# Substitutions in a nanobody against an Actinomycetaceae ATP-binding protein

Target, an ATP-binding protein from Actinomycetaceae (possibly one domain of it): MIIQIGITGVTRELSFEVKMSEDELFSKVREALEGKTNLEFTDAKERRVIIPSDKLGYVLVAESKRGPVGFTV

Starting nanobody, numbered sequentially along the chain: QVQLQESGGGLVQAGGSLRLSCAASGRLTEDITFGWFRQAPGKEREFVATIQWRRGYTYYTDSVKGRFTISRDNAKNTVYLQMNSLKPDDTAVYYCAAVQGRGMIAIDEDFYEYWGQGTQVTVSS

The two are predicted to dock like this:
């Protein structure tokens, strides 16, 4: 699953692949915001991504049919 | 394009309740995310609540948790904000907003593409 994360005050979003369900993603993001902790991911290439919860603007699940060829490029 | 129209605002006494509606029309997909924002006089517009249309995931700003409930009616393409235990501090123009995509927690107003014109809510003491 490819996700897009918007950071408050930054115009460029983060985009990477994670191996989890949509329900797991929602729970993880909500828990980080409610607990005021870091949001941490390991991407498909085993790289760690850490986002402070106070910098999180949004989390979106990317459309698979809106690949690099579409209007998002 | 998506068009949004808010309704249900008005004058209510403190402790009272109101239900706002946001009717959506145009090119809607199941992968749309809605939010409610509000702007009190002399203040910046602030996030209130968000709902993902497809899965019904919701998130609320702390000041409204337990008092406000965001919900949807798929048959009417309408999003609701049930506002209970209203306080004078809840007085504001309430805006419905939308963005294409499966948002989980979409707090920053800059990421919303479509906006309604707003509906006034006034809570008297």
């Amino acid at each position: 699953m490819i996700i897009q994360i918007g950071i408050t005050g930054v115009t460029r979003e983060l985009s990477f692949e994670v191996k989890m369900s949509e329900d797991e993603l929602f729970s993880k993001v909500r828990e980080a915001l409610e607990g005021k902790t870091n949001l941490e991911f390991t991407d498909a290439k085993e790289r760690r991504v850490i986002i402070p919860s106070d910098k999180l603007g949004y989390v979106l699940v990317a459309e698979s049919k809106r690949g690099p060829v579409g209007f998002t490029v | 394009q998506v068009q949004l129209q808010e309704s249900g605002g008005g004058l209510v006494q403190a402790g009272g309740s109101l239900r706002l509606s946001c009717a959506a029309s145009g090119r809607l997909t199941e992968d749309i995310t809605f939010g409610w924002f509000r702007q009190a006089p002399g203040k910046e517009r602030e996030f209130v609540a968000t709902i993902q249309w497809r899965r019904g995931y919701t998130y609320y700003t702390d000041s409204v948790k337990g008092r406000f409930t965001i919900s949807r009616d798929n048959a009417k393409n309408t999003v609701y904000l049930q506002m209970n235990s209203l306080k004078p501090d809840d007085t504001a123009v309430y805006y419905c907003a939308a963005v294409q995509g499966r948002g989980m927690i979409a707090i920053d107003e800059d990421f919303y593409e479509y906006w309604g014109q707003g509906t006034q809510v006034t809570v008297s003491s």

All structures and binding effects here are computed predictions, not measurements.

## Step 1: Tyr57→Leu/Asp110→Glu

True or false: Tyr57→Leu/Asp110→Glu weakens the nanobody's predicted binding.

Prediction: True, it weakens it. The binder's Tyr57, in CDR2, lies against target Glu22, Asp23 and Phe26 and hydrogen-bonds to Asp23, which leucine's side chain cannot do. Asp110, in CDR3, has no stable contact. The variant cannot be placed reliably, so the cause is uncertain. The starting design remains the template.

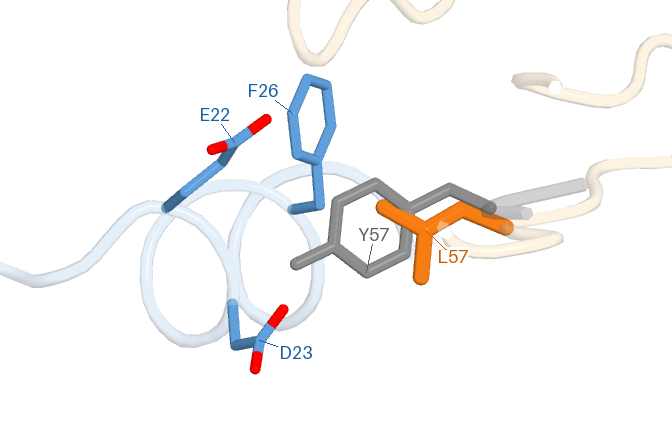
Tyr57→Leu near Glu22, Asp23 and Phe26, with the old side chain gray, the new one orange and target residues blue. Here and below, any dashes link polar atoms that lie close in one sampled model; the text goes by what most predictions agree on, which may be fewer bonds.

## Step 2: Gly103→Thr/Ile107→Leu

Does Gly103→Thr/Ile107→Leu reduce predicted affinity?

Prediction: No, it raises it. Both CDR3 positions keep their contacts: 103 grazes target Val59 and Leu60, while 107 touches Leu33 and forms a backbone hydrogen bond with Gly57. Nearby, binder Ile105 trades Val29 and Leu33 for Val59, and binder Arg55 settles against Glu22. Threonine may stiffen the loop, but neither substitution is tested alone. Both enter the template.

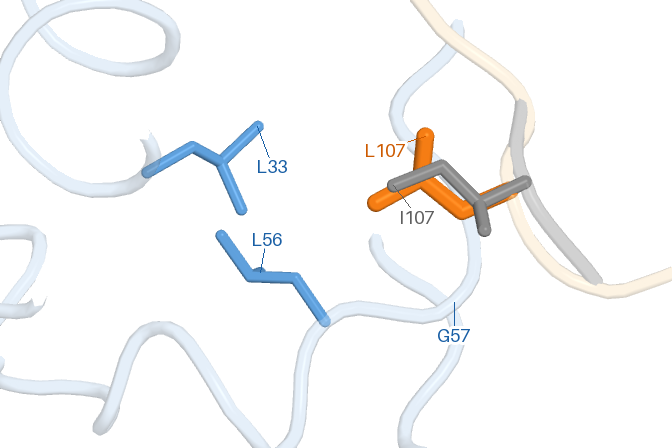
Ile107→Leu with target Leu33, Leu56 and Gly57.

## Step 3: Tyr57→Leu/Ala106→Ile

Is Tyr57→Leu/Ala106→Ile expected to make the binder stickier?

Prediction: No, far less sticky. Leucine removes the side chain that hydrogen-bonds to target Asp23, and isoleucine adds bulk in CDR3 where alanine only brushes target Gly57 and Tyr58. Either could hurt, and no dependable pose emerges to tell them apart. The template stands.

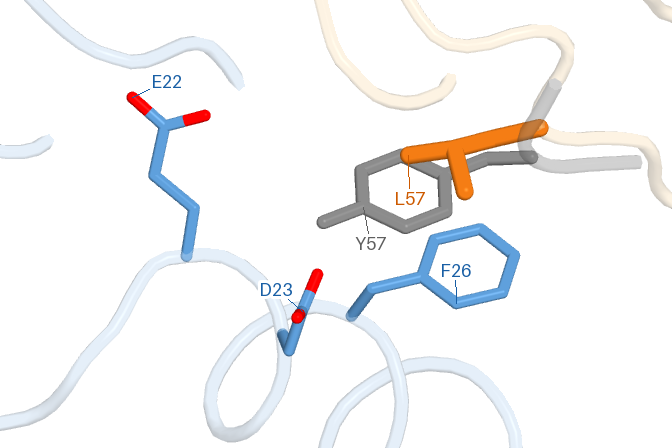
Tyr57→Leu with target Glu22, Asp23 and Phe26.

## Step 4: Tyr57→Val/Ile105→Asn

Rate Tyr57→Val/Ile105→Asn as positive, negative or null for predicted affinity.

Prediction: Strongly negative, most likely. The binder's Ile105 rests on target Val59 and pairs with its backbone. Polar asparagine plausibly suits that greasy surface poorly, while valine cannot replace Tyr57's bonds to target Asp23. The variant's placement is unreliable, and neither substitution is kept.

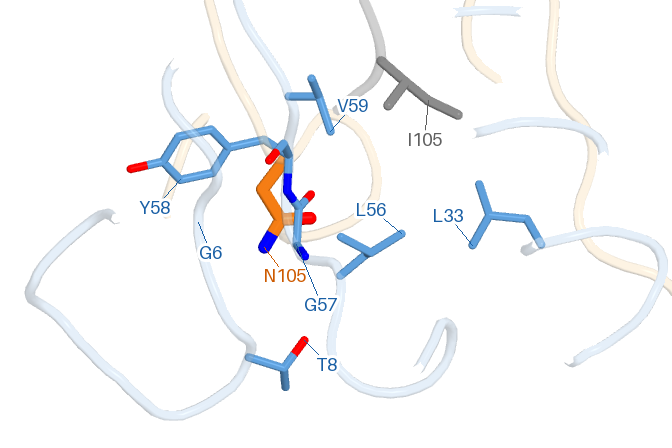
Ile105→Asn, overlaid on the template's pose, with target residues including Leu33, Tyr58 and Val59.

## Step 5: Tyr57→Leu/Asp108→Gly

True or false: Tyr57→Leu/Asp108→Gly makes a weaker binder in the model.

Prediction: True, much weaker. Leu57 still reaches target Phe26 but loses the bonds to Asp23. In CDR3, Gly108 keeps the backbone bond to target Gly57 without aspartate's packing there, and binder Phe111 shifts from Leu60 to Gly57. Both loops give something up, which may explain the drop. The template is unchanged.

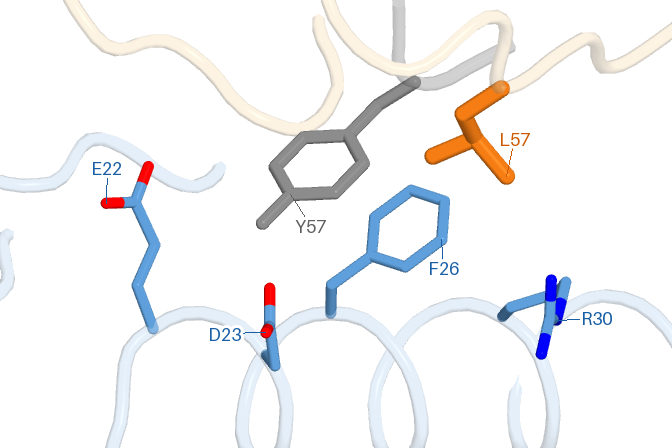
Tyr57→Leu with target Glu22, Asp23, Phe26 and Arg30.

## Step 6: Met104→Ala/Asp110→Glu

Does Met104→Ala/Asp110→Glu reduce computed affinity?

Prediction: No, it raises it. The binder's Met104, in CDR3, touches target Glu22, Leu25, Phe26 and Val59. Alanine gives up the first two, gains Val29 and retains the backbone bond to Val59. Binder Ile105 gains Val29, Leu33 and Tyr58, though Leu107 leaves Leu33.

A smaller residue may let the loop sit more snugly. Position 110 has no stable contact before or after, but an indirect contribution cannot be excluded. Both substitutions join the template.

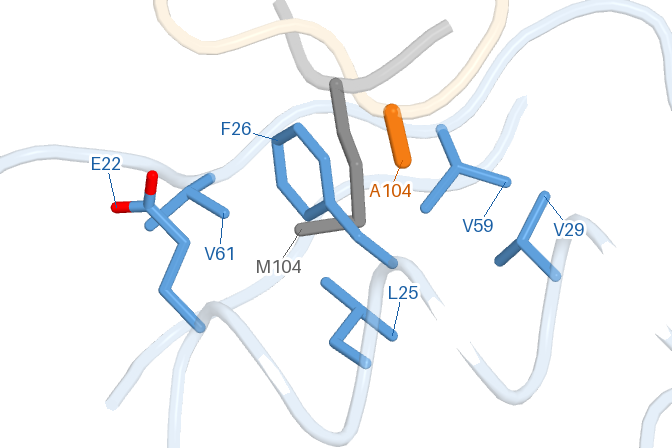
Met104→Ala with target Glu22, Leu25, Phe26, Val29, Val59 and Val61.

## Step 7: Tyr57→Leu

Is Tyr57→Leu alone predicted to make the binder stickier?

Prediction: No, about equally sticky. In this template the binder's Tyr57 leans on target Arg30 and no longer bonds to Asp23. Leucine also reaches Arg30, so nonpolar contact seems sufficient here. Tyrosine stays.

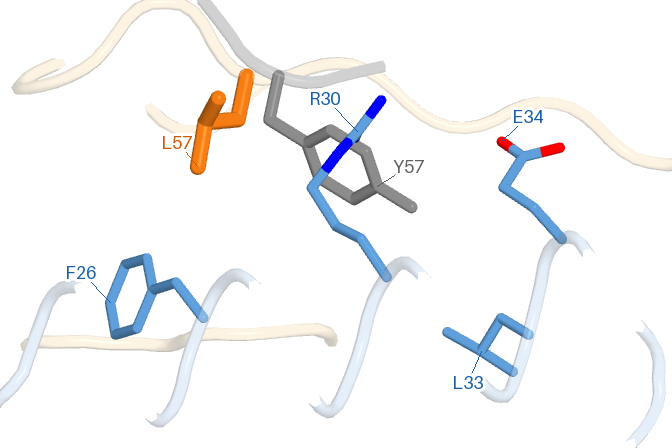
Tyr57→Leu with target Phe26, Arg30, Leu33 and Glu34.

## Step 8: Asp108→Gly

Rate Asp108→Gly as positive, negative or null for modelled affinity.

Prediction: Negative, most likely. The binder's Asp108 now hydrogen-bonds to target Thr8 as well as sitting against Gly57. Glycine preserves only the backbone bond to Gly57, and binder Phe111 moves from Leu60 to Gly6 and Gly57. Lost contacts and a looser backbone could both contribute. Aspartate stays.

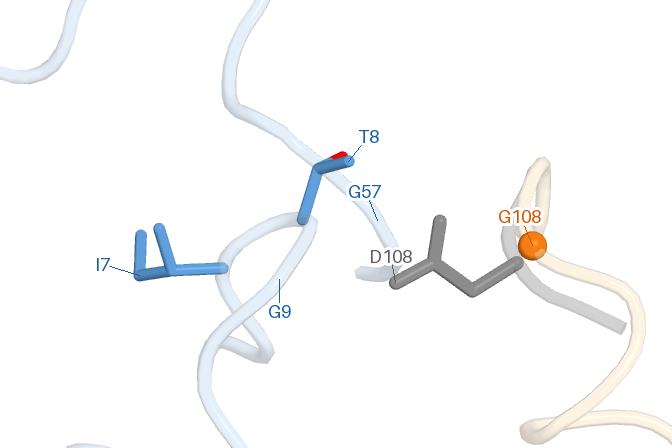
Asp108→Gly with target Ile7, Thr8, Gly9 and Gly57.

## Step 9: Thr103→Leu/Ala106→Val

True or false: Thr103→Leu/Ala106→Val weakens predicted binding.

Prediction: True, and by a lot. Both original residues only skim the target. Leu103 now presses on target Tyr58 and Leu60, and Val106 on Tyr58, while binder Phe111 leaves Leu60 for Gly57. The added bulk may crowd the target's strand, so more contact need not mean a better fit. Neither is adopted.

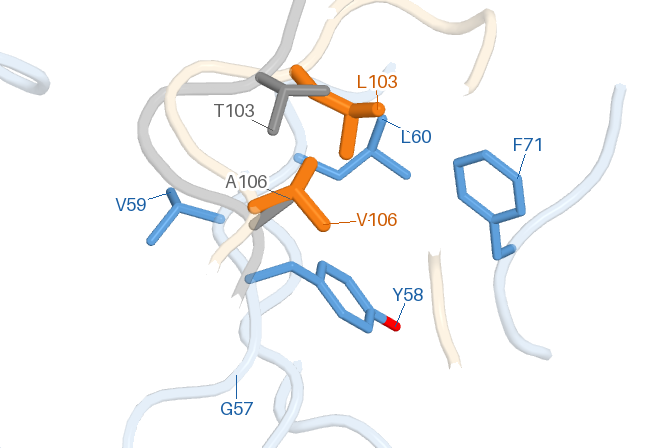
Thr103→Leu/Ala106→Val with target Gly57, Tyr58, Val59, Leu60 and Phe71.

## Step 10: Ala106→Ile

Does Ala106→Ile alone reduce predicted affinity?

Prediction: Yes, sharply. The binder's Ala106 lightly touches target Gly57 and Tyr58, between residues that pair with the target's backbone. A large branched side chain may disturb that pairing, although the variant yields no trustworthy pose to confirm it. Alanine stays.

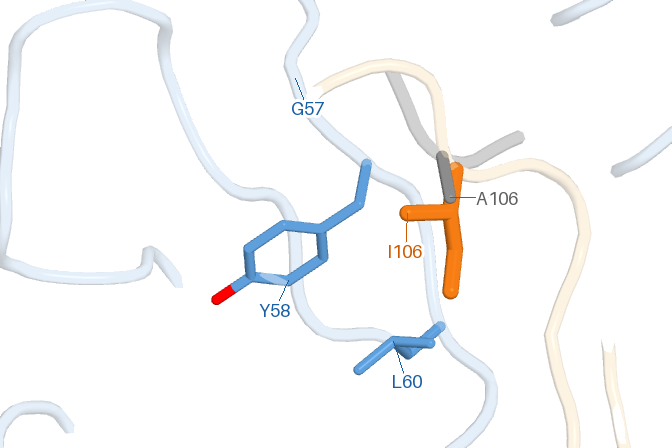
Ala106→Ile with target Gly57, Tyr58 and Leu60.

## Step 11: Thr33→Ser

Is Thr33→Ser expected to make the binder stickier?

Prediction: No, about equally sticky. Neither residue at this CDR1 position makes lasting contact with the target, so losing a methyl group plausibly matters little. The template keeps threonine.

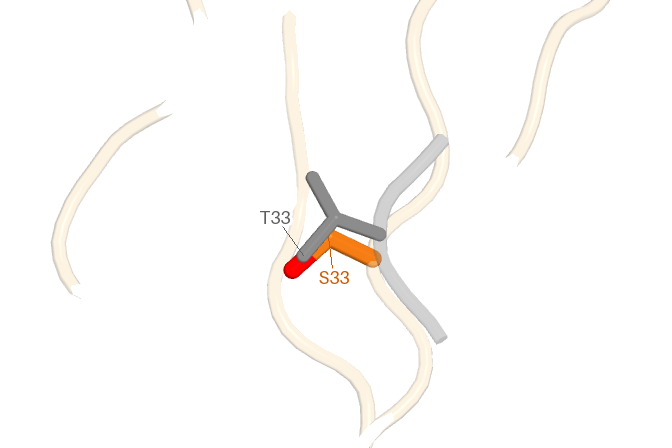
Thr33→Ser, with no target residue close enough to draw.

## Step 12: Ala106→Ile/Glu113→Arg

Rate Ala106→Ile/Glu113→Arg as positive, negative or null for computed affinity.

Prediction: Strongly negative, most likely. Ile106 meets target Tyr58, and Arg113, in CDR3, lies against Val73, which glutamate only grazed. Binder Thr103 and Leu107 gain packing, but Ala104 loses Val29, Ile105 loses Tyr58 and Asp108 loses its bond to Thr8. Step 10 suggests isoleucine could account for the decline, leaving the charge reversal's effect unknown. Both are discarded.

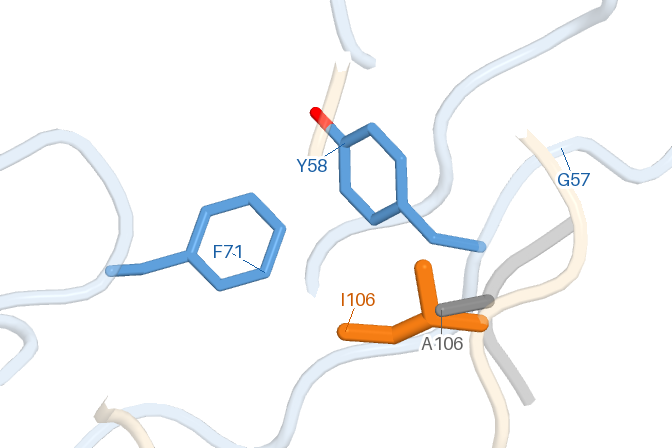
Ala106→Ile with target Gly57, Tyr58 and Phe71.

## Step 13: Tyr57→Leu/Asp108→Gly

True or false: on the current template, Tyr57→Leu/Asp108→Gly weakens modelled binding.

Prediction: True, greatly. Position 57 swaps target Arg30 for Phe26, Gly108 loses the Thr8 bond and the packing against Gly57, and binder Phe111 again leaves Leu60. The drop exceeds glycine's alone, suggesting that leucine is tolerated less well once CDR3 is disturbed. The template holds.

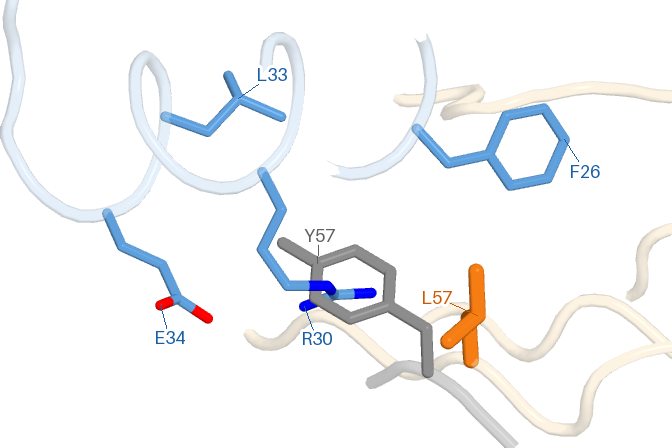
Tyr57→Leu with target Phe26, Arg30, Leu33 and Glu34.

## Step 14: Ala106→Ile/Asp108→Gly

Does Ala106→Ile/Asp108→Gly reduce expected affinity?

Prediction: Yes, substantially. Ile106 contacts target Tyr58 while binder Ile105 loses it, and Gly108 retains only the backbone bond to target Gly57. Each substitution is unfavorable alone, and glycine's flexibility apparently does not make room for isoleucine. Neither is kept.

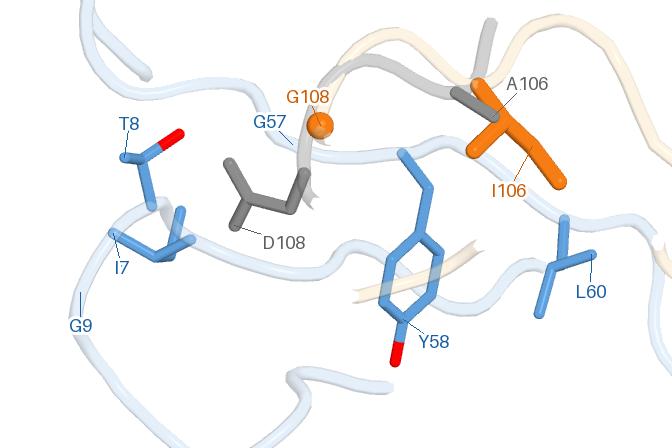
Ala106→Ile/Asp108→Gly with target residues including Thr8, Gly57, Tyr58 and Leu60.

## Step 15: Tyr57→Leu/Ala106→Ile

Does Tyr57→Leu/Ala106→Ile make the current template stickier in the model?

Prediction: No, much less sticky. The binder's Tyr57 rests on target Arg30 and Ala106 skims Gly57 and Tyr58, but the variant's contacts are too uncertain to read. Steps 7 and 10 point to isoleucine as the main cause. The template stands.

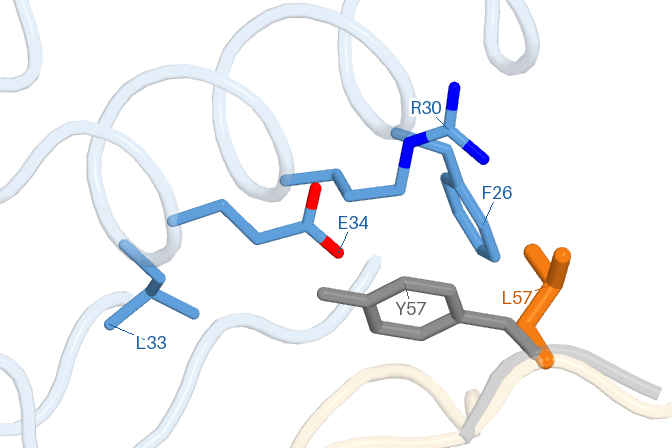
Tyr57→Leu, overlaid on the template's pose, with target Phe26, Arg30, Leu33 and Glu34.

## Step 16: Thr103→Ser/Asp108→Ala

Rate Thr103→Ser/Asp108→Ala as positive, negative or null for predicted affinity.

Prediction: Strongly negative, most likely. Ser103 keeps threonine's light touch on target Phe26, Val59 and Leu60. Ala108 preserves the contacts with target Gly57 but loses the Thr8 bond. That loss alone hardly explains so large a drop, and the two effects cannot be separated. Both are dropped.

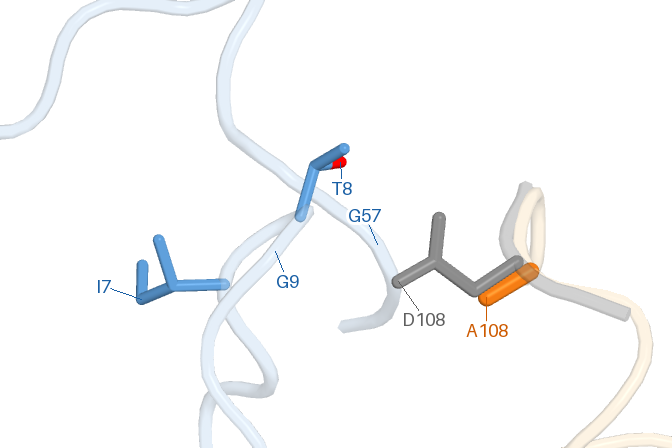
Asp108→Ala with target Ile7, Thr8, Gly9 and Gly57.

## Step 17: Gln100→Pro

True or false: Gln100→Pro makes a weaker predicted binder.

Prediction: False, it makes a stronger one. The binder's Gln100, in CDR3, has no stable contact, and proline only grazes target Lys65. However, binder Arg102 gains packing and a backbone hydrogen bond with Ser64, and binder Glu113 forms a salt bridge with Lys65. Proline's rigid ring may shape the loop for these contacts. Asp108's bond to target Thr8 disappears, so it seems dispensable here. Pro100 enters the template.

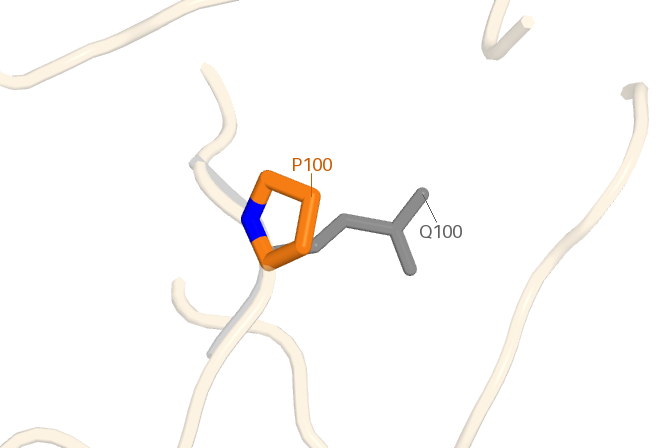
Gln100→Pro, with no target residue near enough to draw.

## Step 18: Tyr57→Leu

With Pro100 present, does Tyr57→Leu reduce predicted affinity?

Prediction: Yes, steeply. Position 57 moves from target Arg30 to Phe26. Binder Thr58 gains a backbone hydrogen bond to Arg30, but the new CDR3 contacts with target Ser64 and Lys65 vanish. Since leucine is neutral in step 7, tyrosine may help hold the particular arrangement that Pro100 permits. Tyrosine stays.

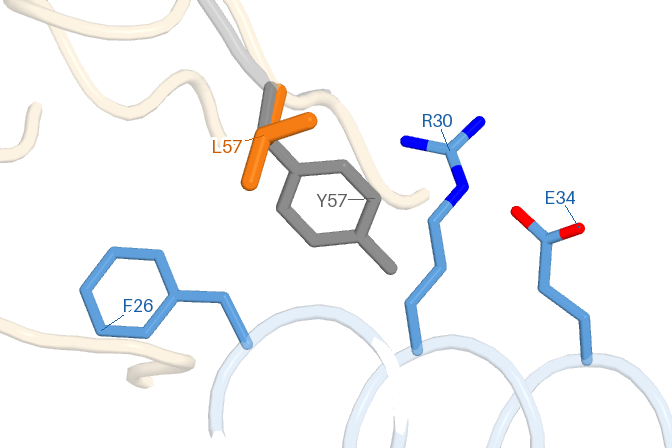
Tyr57→Leu with target Phe26, Arg30 and Glu34.

## The resulting design

The best design carries Gln100→Pro/Gly103→Thr/Met104→Ala/Ile107→Leu/Asp110→Glu. It is predicted to bind far better than the starting nanobody, with a confidently modelled interface.

Final sequence: QVQLQESGGGLVQAGGSLRLSCAASGRLTEDITFGWFRQAPGKEREFVATIQWRRGYTYYTDSVKGRFTISRDNAKNTVYLQMNSLKPDDTAVYYCAAVPGRTAIALDEEFYEYWGQGTQVTVSS

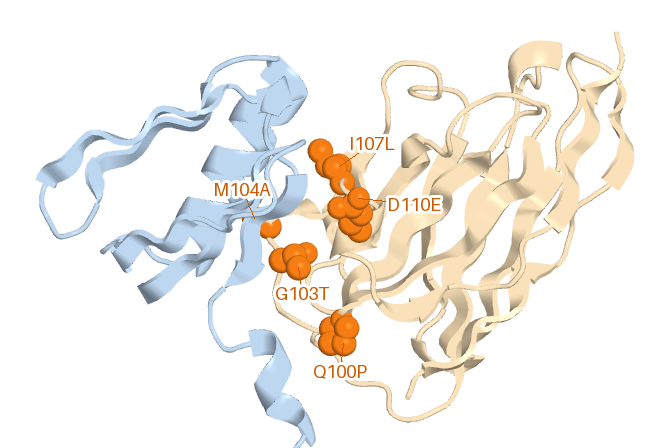
The final complex, with the target pale blue, the binder pale orange and the substituted side chains as orange spheres.

## What this target wants

The predictions favor a CDR3 that runs along the target's strand, with the backbones of binder Arg102, Ala104, Ile105, Leu107 and Asp108 bonding to Val61, Val59 and Gly57. Small Ala104 and hydrophobic Ile105 cover target Phe26, Val29, Leu33 and Val59, while binder Phe111 covers Tyr58 and Leu60. Rigid Pro100 appears to extend the interface toward target Ser64 and Lys65.

Around this core, the favored design has complementary charges: binder Arg55 meets target Glu22 and Asp23, Arg102 meets Glu22, Asp62 meets Lys36, and Glu113 meets Lys65. Binder Tyr57 lies on target Arg30, and Tyr59 on Leu33 and Glu34.

The predictions disfavor isoleucine at binder position 106, glycine at 108 and, once Pro100 is present, leucine at 57. Val106, Asn105, Val57, Ala108, Arg113 and leucine or serine at 103 fare poorly too, but appear only in pairs. The safest choices are a small alanine at 106, aspartate at 108 and tyrosine at 57.